# Side-chain replacements in a nanobody against an antitoxin VbhA domain-containing protein

The target is an antitoxin VbhA domain-containing protein from Acetobacteraceae.

Target sequence: MEECGNNDQSRPSITAEERRQRQEAVDYARGSCRLEGVILDAEIERINTRFIQGELTMNEHFEELQRHLDR

Starting nanobody, numbered sequentially along the chain: QVQLVESGGGLVQAGGSLRLSCAASGFTINDWDAAWYRQAPGKQRELVAAILITGMPSYADFVKGRFTISRGNAKNTVYLQMNSLSVEDTAVYYCATLAALASSRPRIYWGQGTQVTVSS

In silico complex, binder last:
């Protein structure tokens, strides 16, 4: 388990390693969308940020995106 | 044409194992996050497992180490290995991917599902 920092009273429950992997996945997806001619909208970017920060589980992330994209 | 096709479902006795496959055509599934969902009669569809393009998996709490999601090397396929099955796992299992294809906005692509039935 990698150290994210210390002495703060309230932190997201995911590890620093998981946060890095989430960031990499989001960055890759953004790039793949660009290659298809698609720019992610602001709401998708906000959902992705919450996911990276550990505010959403992977399940919640997928569901939030699905809800937004199905409209 | 974009398609996801699940296979590997069937009837299995409690305690048994099944391996589900999700074969993609018309796009490269390994460029996108993928997931398995399930839906039992009278219940809402629920996430079973997801896998990021980085290979990092995640599982619903009810999985408790019994299932493993993985990608097929060079096979354009996502798998769900299901062990220690119980009657509560009886459901239609769906493959899904979140992708932006053919210049369309990002969306969820779904397979048609494969039935898993666990008998006592």
């Amino acid at each position: 388990m990698e150290e994210c920092g210390n002495n703060d009273q309230s932190r997201p429950s995911i590890t620093a390693e998981e946060r890095r992997q989430r960031q990499e996945a989001v960055d890759y997806a953004r790039g793949s969308c660009r290659l298809e001619g698609v720019i992610l909208d602001a709401e998708i970017e906000r959902i992705n940020t919450r996911f990276i920060q550990g505010e959403l589980t992977m399940n919640e992330h997928f569901e939030e995106l699905q809800r937004h994209l199905d409209r | 044409q974009v398609q996801l096709v699940e296979s590997g479902g069937g009837l299995v006795q409690a305690g048994g194992s099944l391996r589900l496959s999700c074969a993609a055509s018309g796009f490269t599934i390994n460029d996108w996050d993928a997931a398995w969902y399930r839906q039992a009669p009278g219940k809402q569809r629920e996430l079973v497992a997801a896998i990021l393009i980085t290979g990092m998996p995640s599982y619903a709490d009810f999985v408790k180490g019994r299932f493993t999601i993985s990608r097929g090397n060079a096979k354009n396929t996502v798998y769900l290995q299901m062990n220690s099955l119980s009657v509560e796992d009886t459901a239609v299992y769906y493959c899904a991917t979140l992708a932006a294809l053919a210049s369309s906005r990002p969306r969820i692509y779904w397979g048609q599902g494969t039935q898993v039935t666990v008998s006592s």

All structures and binding changes are computational predictions, not measurements.

## CDR2 and CDR3 contacts

The predicted effect of p.Thr54Asp on binding is strongly negative. In the starting design, CDR2 residue Thr54 hydrogen-bonds to target Gln21, whereas the variant cannot be placed reliably on the target. A negative charge near target Glu24 is a plausible cause.

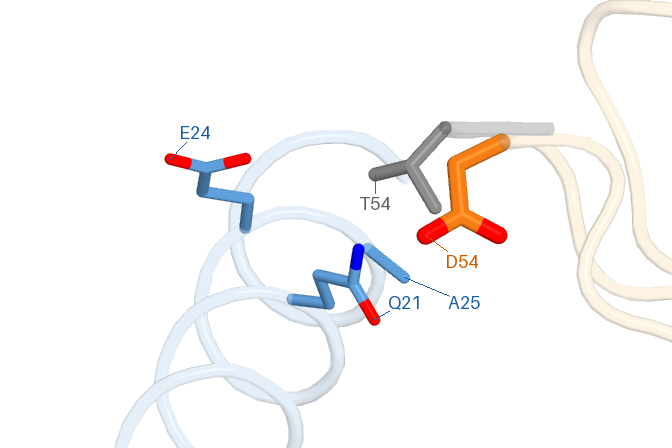
The p.Thr54Asp site, with the old side chain gray, the new one orange and target Gln21, Glu24 and Ala25 blue. Dashes in these pictures mark polar contacts in a single prediction; a bond that most other predictions lack is treated as absent in the text.

For p.Ser58Met/p.Ala100Arg, the prediction is much worse binding. Binder Ser58 (CDR2) originally rests against target Met58, and Ala100 (CDR3) against target Cys33 and Val38. No dependable complex emerges with the longer side chains, so either may be too large for its site.

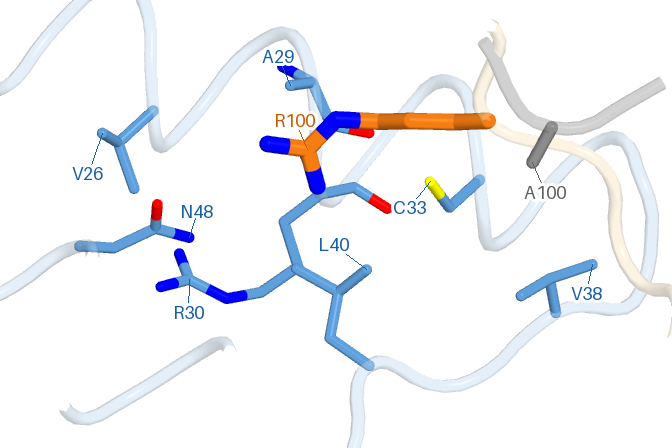
The p.Ala100Arg replacement overlaid on the earlier pose, near target Ala29, Arg30, Cys33, Val38 and Leu40.

The complex bearing p.Leu52Asp is predicted to be looser than with the running best, still the starting design. Leu52 of CDR2 lies against target Ala25, Phe51 and Met58, and aspartate leaves the binding mode uncertain. Burying a carboxylate in this nonpolar patch is probably costly.

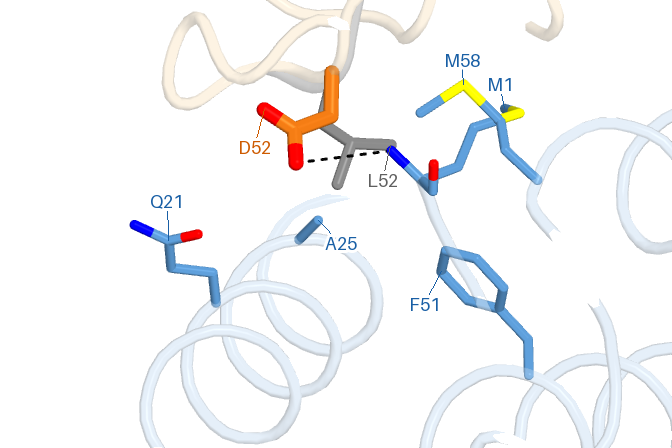
The p.Leu52Asp site with target Ala25, Phe51 and Met58.

The computed effect of p.Ala96Gly/p.Ser104Asn is roughly neutral, and the pair is not kept. In CDR3, Ala96 has no stable target contact and Gly96 only grazes target Phe62, while either residue at 104 just brushes target Val38. Such marginal involvement may explain the tolerance.

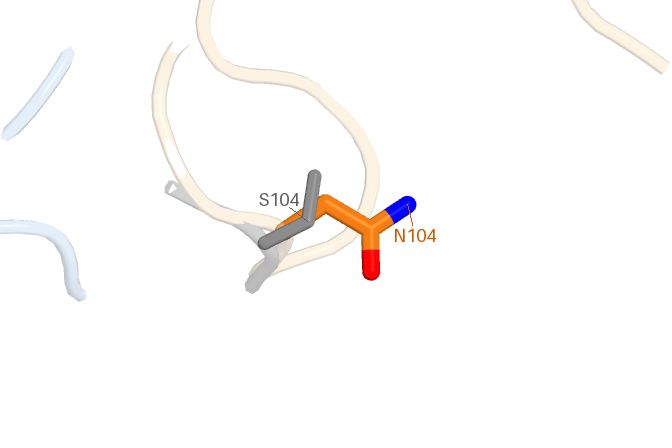
The p.Ser104Asn site, with no target residue close enough to be drawn.

Worse binding is expected for p.Ile51Thr/p.Arg105Ile. Beforehand, Ile51 (CDR2) hardly meets target Met58, while Arg105 (CDR3) leans on target Leu69. The variant has no trustworthy pose, so the contacts cannot show which replacement is responsible.

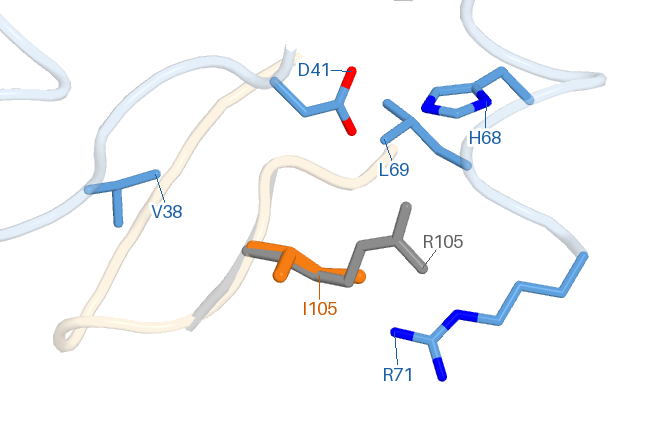
The p.Arg105Ile site with target Val38, Asp41, His68, Leu69 and Arg71.

With p.Arg107Asn, the modelled complex is about as tight as with the running best, which stays unchanged. Both side chains at this CDR3 position only skim target Leu69. Binder Pro106 gains contact with target Ile44 while binder Ser103 loses its hydrogen bond to the target Glu36 backbone, changes that may offset each other.

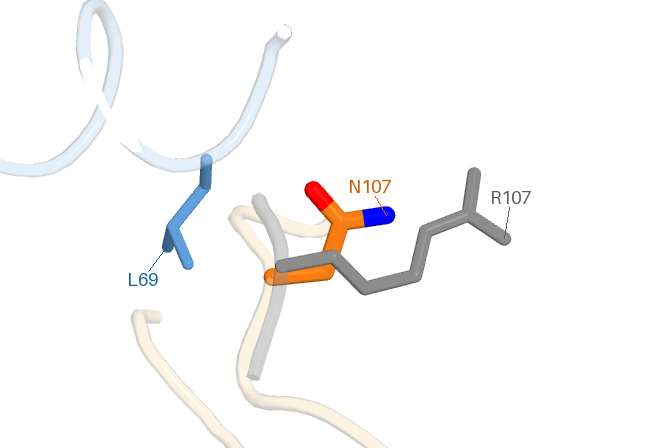
The p.Arg107Asn site beside target Leu69.

## CDR1 and CDR2 along the helix around target Tyr28

The predicted effect of p.Trp32Tyr/p.Ile53Val is about neutral, and neither replacement is retained. In CDR1, Trp32 covers target Ser32 and Cys33, whereas tyrosine scarcely reaches that serine. In CDR2, Val53 preserves isoleucine's contacts with target Ala25 and Tyr28. Binder Ser103 again loses its hydrogen bond, and the contacts do not explain why these losses are tolerated.

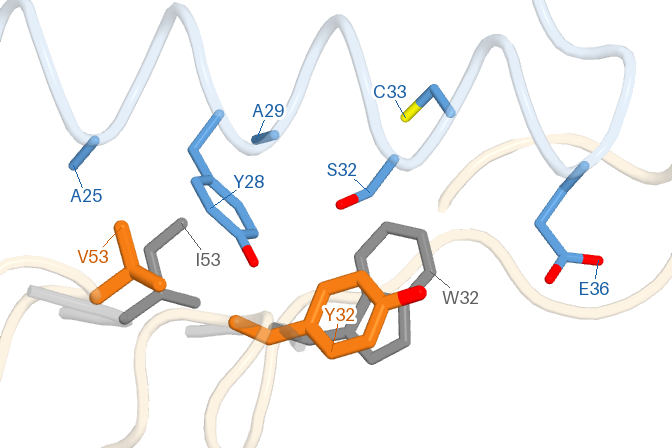
The p.Trp32Tyr/p.Ile53Val sites with target Ala25, Tyr28, Ser32 and Cys33.

For p.Thr54Asn/p.Pro57Thr, the prediction is much better binding, and this CDR2 pair enters the running best. Where Thr54 bonds only to target Gln21, Asn54 hydrogen-bonds to that residue's backbone and to target Glu24, and sits against target Glu24, Ala25 and Tyr28. Binder position 57 stays marginal to target Met58. The neutral amide, which both donates and accepts hydrogen bonds, is therefore the likelier contributor, although no variant isolates it.

Other contacts shift too. Binder Asp31 trades its hydrogen bond to target Tyr28 for one from its own backbone to target Ser32, Ile53 moves from target Ala25 to Ala29, and Trp32 reaches target Glu36, to which the binder Ala102 backbone no longer bonds.

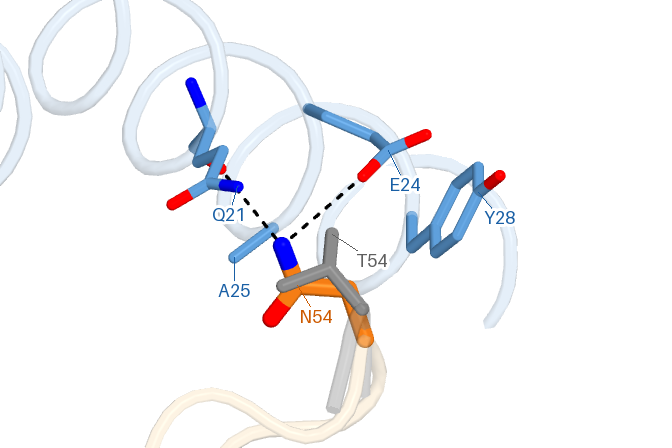
The p.Thr54Asn site with target Gln21, Glu24, Ala25 and Tyr28.

The complex bearing p.Ile53Tyr/p.Ser104Val is predicted to be far looser than with the new running best. Binder Tyr53 keeps target Tyr28 but loses Ala29, while position 104 remains peripheral. Binder Asp31 loses its backbone hydrogen bond, and Trp32 parts from target Cys33 and Glu36. The bulky ring may push the neighbouring CDR1 off the helix.

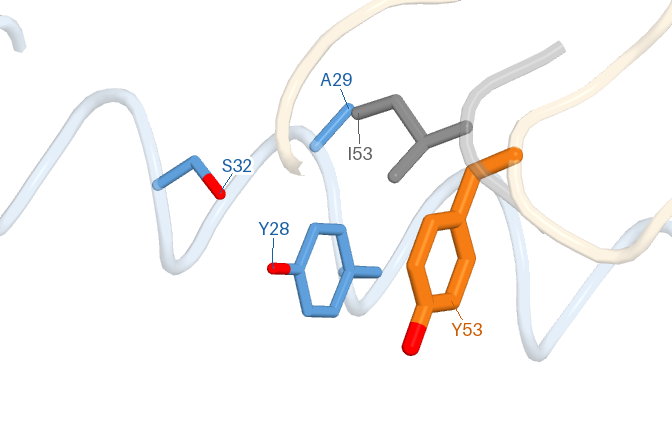
The p.Ile53Tyr site with target Tyr28, Ala29 and Ser32.

The computed effect of p.Ile53Val/p.Ser103Asn is negative. Binder Val53 touches target Ala25 instead of Ala29, and Asn54 loses target Tyr28. Binder position 103, previously just grazing target Val38, gains a backbone-to-backbone hydrogen bond with target Glu36, and the earlier bonds of binder Asp31 and Ala102 return. Valine, tolerated in the Thr54 background, may suit the starting arrangement better than the one around Asn54.

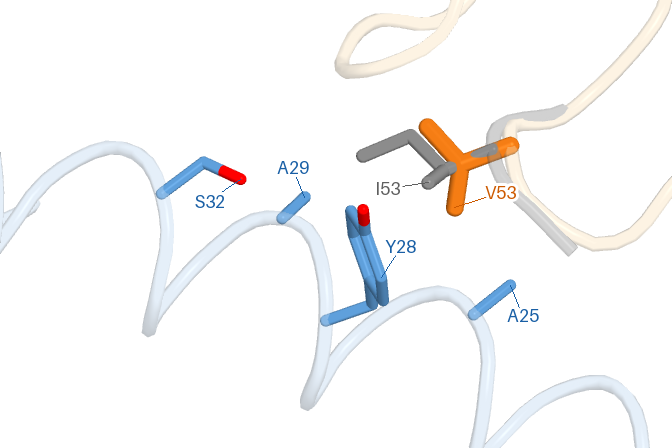
The p.Ile53Val site with target Ala25, Tyr28, Ala29 and Ser32.

Much worse binding is expected for p.Ile53Trp/p.Asn54Lys. The fit of binder Ile53 against target Tyr28 and Ala29, and the hydrogen bonds of Asn54, give way to an unresolved binding mode. Tryptophan may crowd the helix, and lysine, although opposite in charge to target Glu24, probably cannot reproduce the amide's geometry.

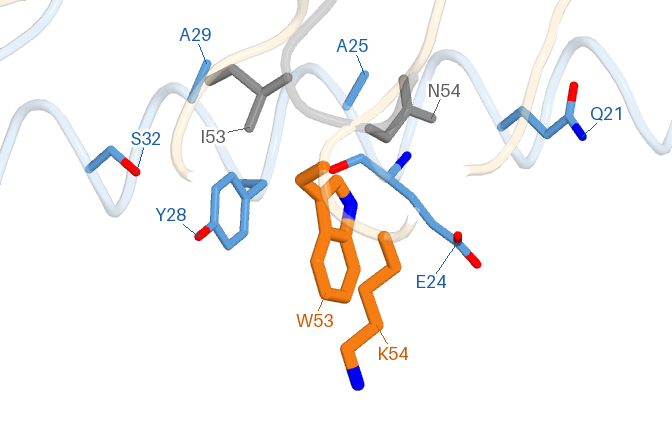
The p.Ile53Trp/p.Asn54Lys sites with target Gln21, Glu24, Tyr28 and Ala29.

## The surfaces around target Phe62 and Cys33

With p.Leu52Tyr/p.Ile108Met, the modelled complex is tighter than with the running best, and both replacements are carried forward. Binder Tyr52 retains leucine's contacts with target Ala25, Phe51 and Met58 and adds His61 and Phe62. It also hydrogen-bonds to target His61 and the Met58 backbone. In CDR3, Met108 meets target Gln66 just as isoleucine does. The contacts thus point to tyrosine, whose ring suits a nonpolar patch with hydrogen-bond partners nearby, though it is not tested alone.

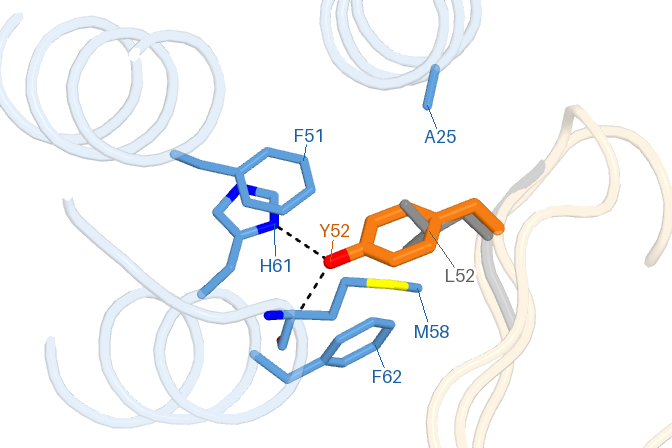
The p.Leu52Tyr site with target Ala25, Phe51, Met58, His61 and Phe62.

The predicted effect of p.Trp32Tyr/p.Arg105Pro is strongly negative. Binder Tyr32 keeps target Ser32 but loses Cys33 and Glu36, and Pro105 gives up arginine's contact with target Leu69, only brushing Val38. Hydrogen bonds regained from binder Ala102 and Ser103 to target Glu36 do not compensate. Because Tyr32 is tolerated in an earlier variant, proline may be distorting CDR3, or tryptophan may matter more now that it reaches target Glu36.

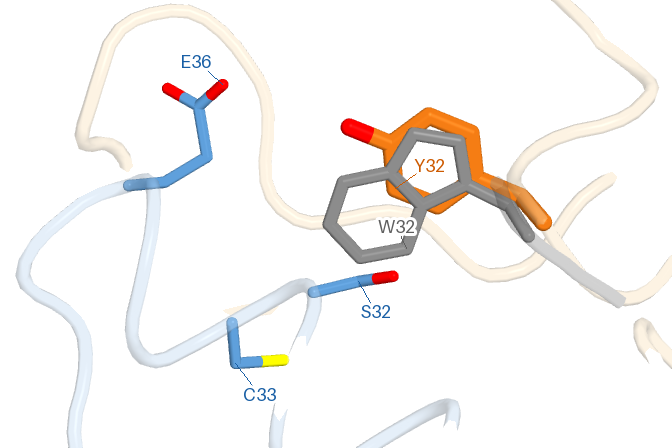
The p.Trp32Tyr site with target Ser32, Cys33 and Glu36.

For p.Trp32Val/p.Ala100Lys, the prediction is much worse binding. In the running best, Trp32 spans target Ser32, Cys33 and Glu36, and Ala100 abuts target Val38; the variant finds no convincing placement. Valine may cover too little surface, and lysine, like arginine earlier, may not fit at 100.

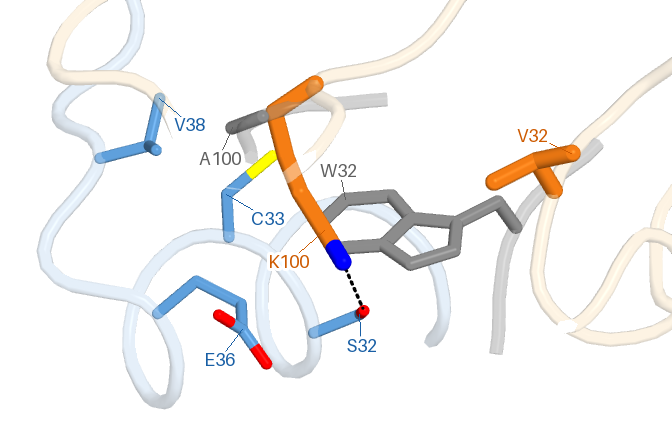
The p.Trp32Val/p.Ala100Lys sites with target Ser32, Cys33, Glu36 and Val38.

The complex bearing p.Trp32Asp is predicted to be far looser than with the running best. Aspartate holds none of tryptophan's contacts. Binder Asp31 also loses its bond to target Ser32, Ile53 its contact with target Ala29, and Ala100 its contact with target Val38. This single replacement suggests that the broad indole steadies all three loops, whereas a short carboxylate offers little surface and may repel target Glu36.

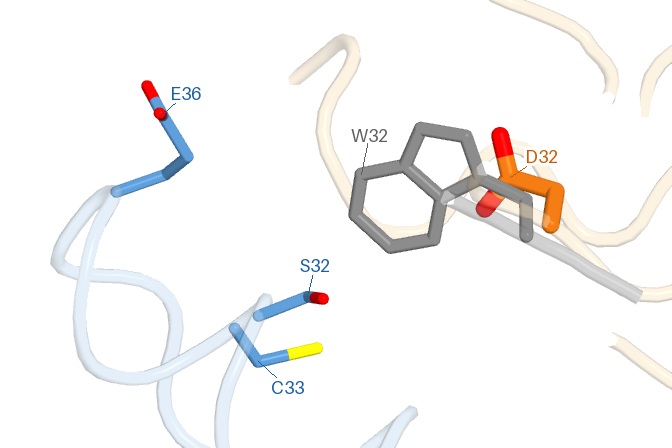
The p.Trp32Asp site with target Ser32, Cys33 and Glu36.

The computed effect of p.Met108Phe is positive, and the replacement is kept. Binder Met108 meets only target Gln66, whereas Phe108 also engages target Phe62, Leu65 and Leu69. The rigid ring appears to cover this largely hydrophobic helix face more fully, outweighing a lost contact between binder Pro106 and target Leu69.

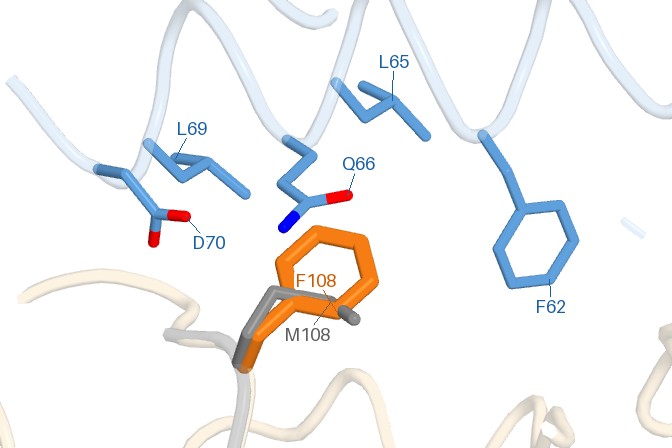
The p.Met108Phe site with target Phe62, Leu65, Gln66 and Leu69.

## The interface as a whole

The best design overall carries p.Leu52Tyr/p.Thr54Asn/p.Pro57Thr/p.Ile108Phe. Its interface is modelled with confidence, and its predicted binding is far better than that of the start.

Its sequence: QVQLVESGGGLVQAGGSLRLSCAASGFTINDWDAAWYRQAPGKQRELVAAIYINGMTSYADFVKGRFTISRGNAKNTVYLQMNSLSVEDTAVYYCATLAALASSRPRFYWGQGTQVTVSS

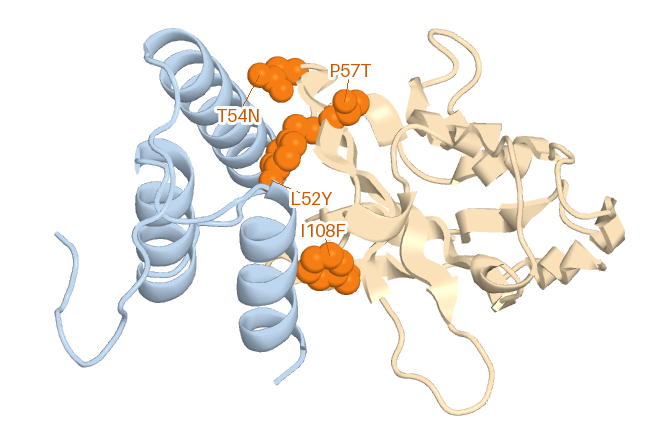
The whole final complex, with the target pale blue, the binder pale orange and side chains that differ from the start as orange spheres.

The predictions favor aromatic side chains at three binder positions: tryptophan at 32 across target Ser32, Cys33 and Glu36, tyrosine at 52 in the patch around target Phe51 with a hydrogen bond to target His61, and phenylalanine at 108 against target Phe62, Leu65 and Leu69. Along the helix bearing target Glu24 and Tyr28, they favor isoleucine at 53 and a neutral, hydrogen-bonding asparagine at 54. A small residue at 100 and arginine at 105 appear worth retaining. Support for Tyr52, Ile53, Asn54, Ala100 and Arg105 in the binder comes from paired replacements and is correspondingly less certain.

Binder positions 96, 104 and 107 appear to tolerate modest changes without benefit. The predictions disfavor aspartate at 32, 52 or 54 and, on paired evidence, aromatic bulk at 53 and long basic side chains at 54 or 100.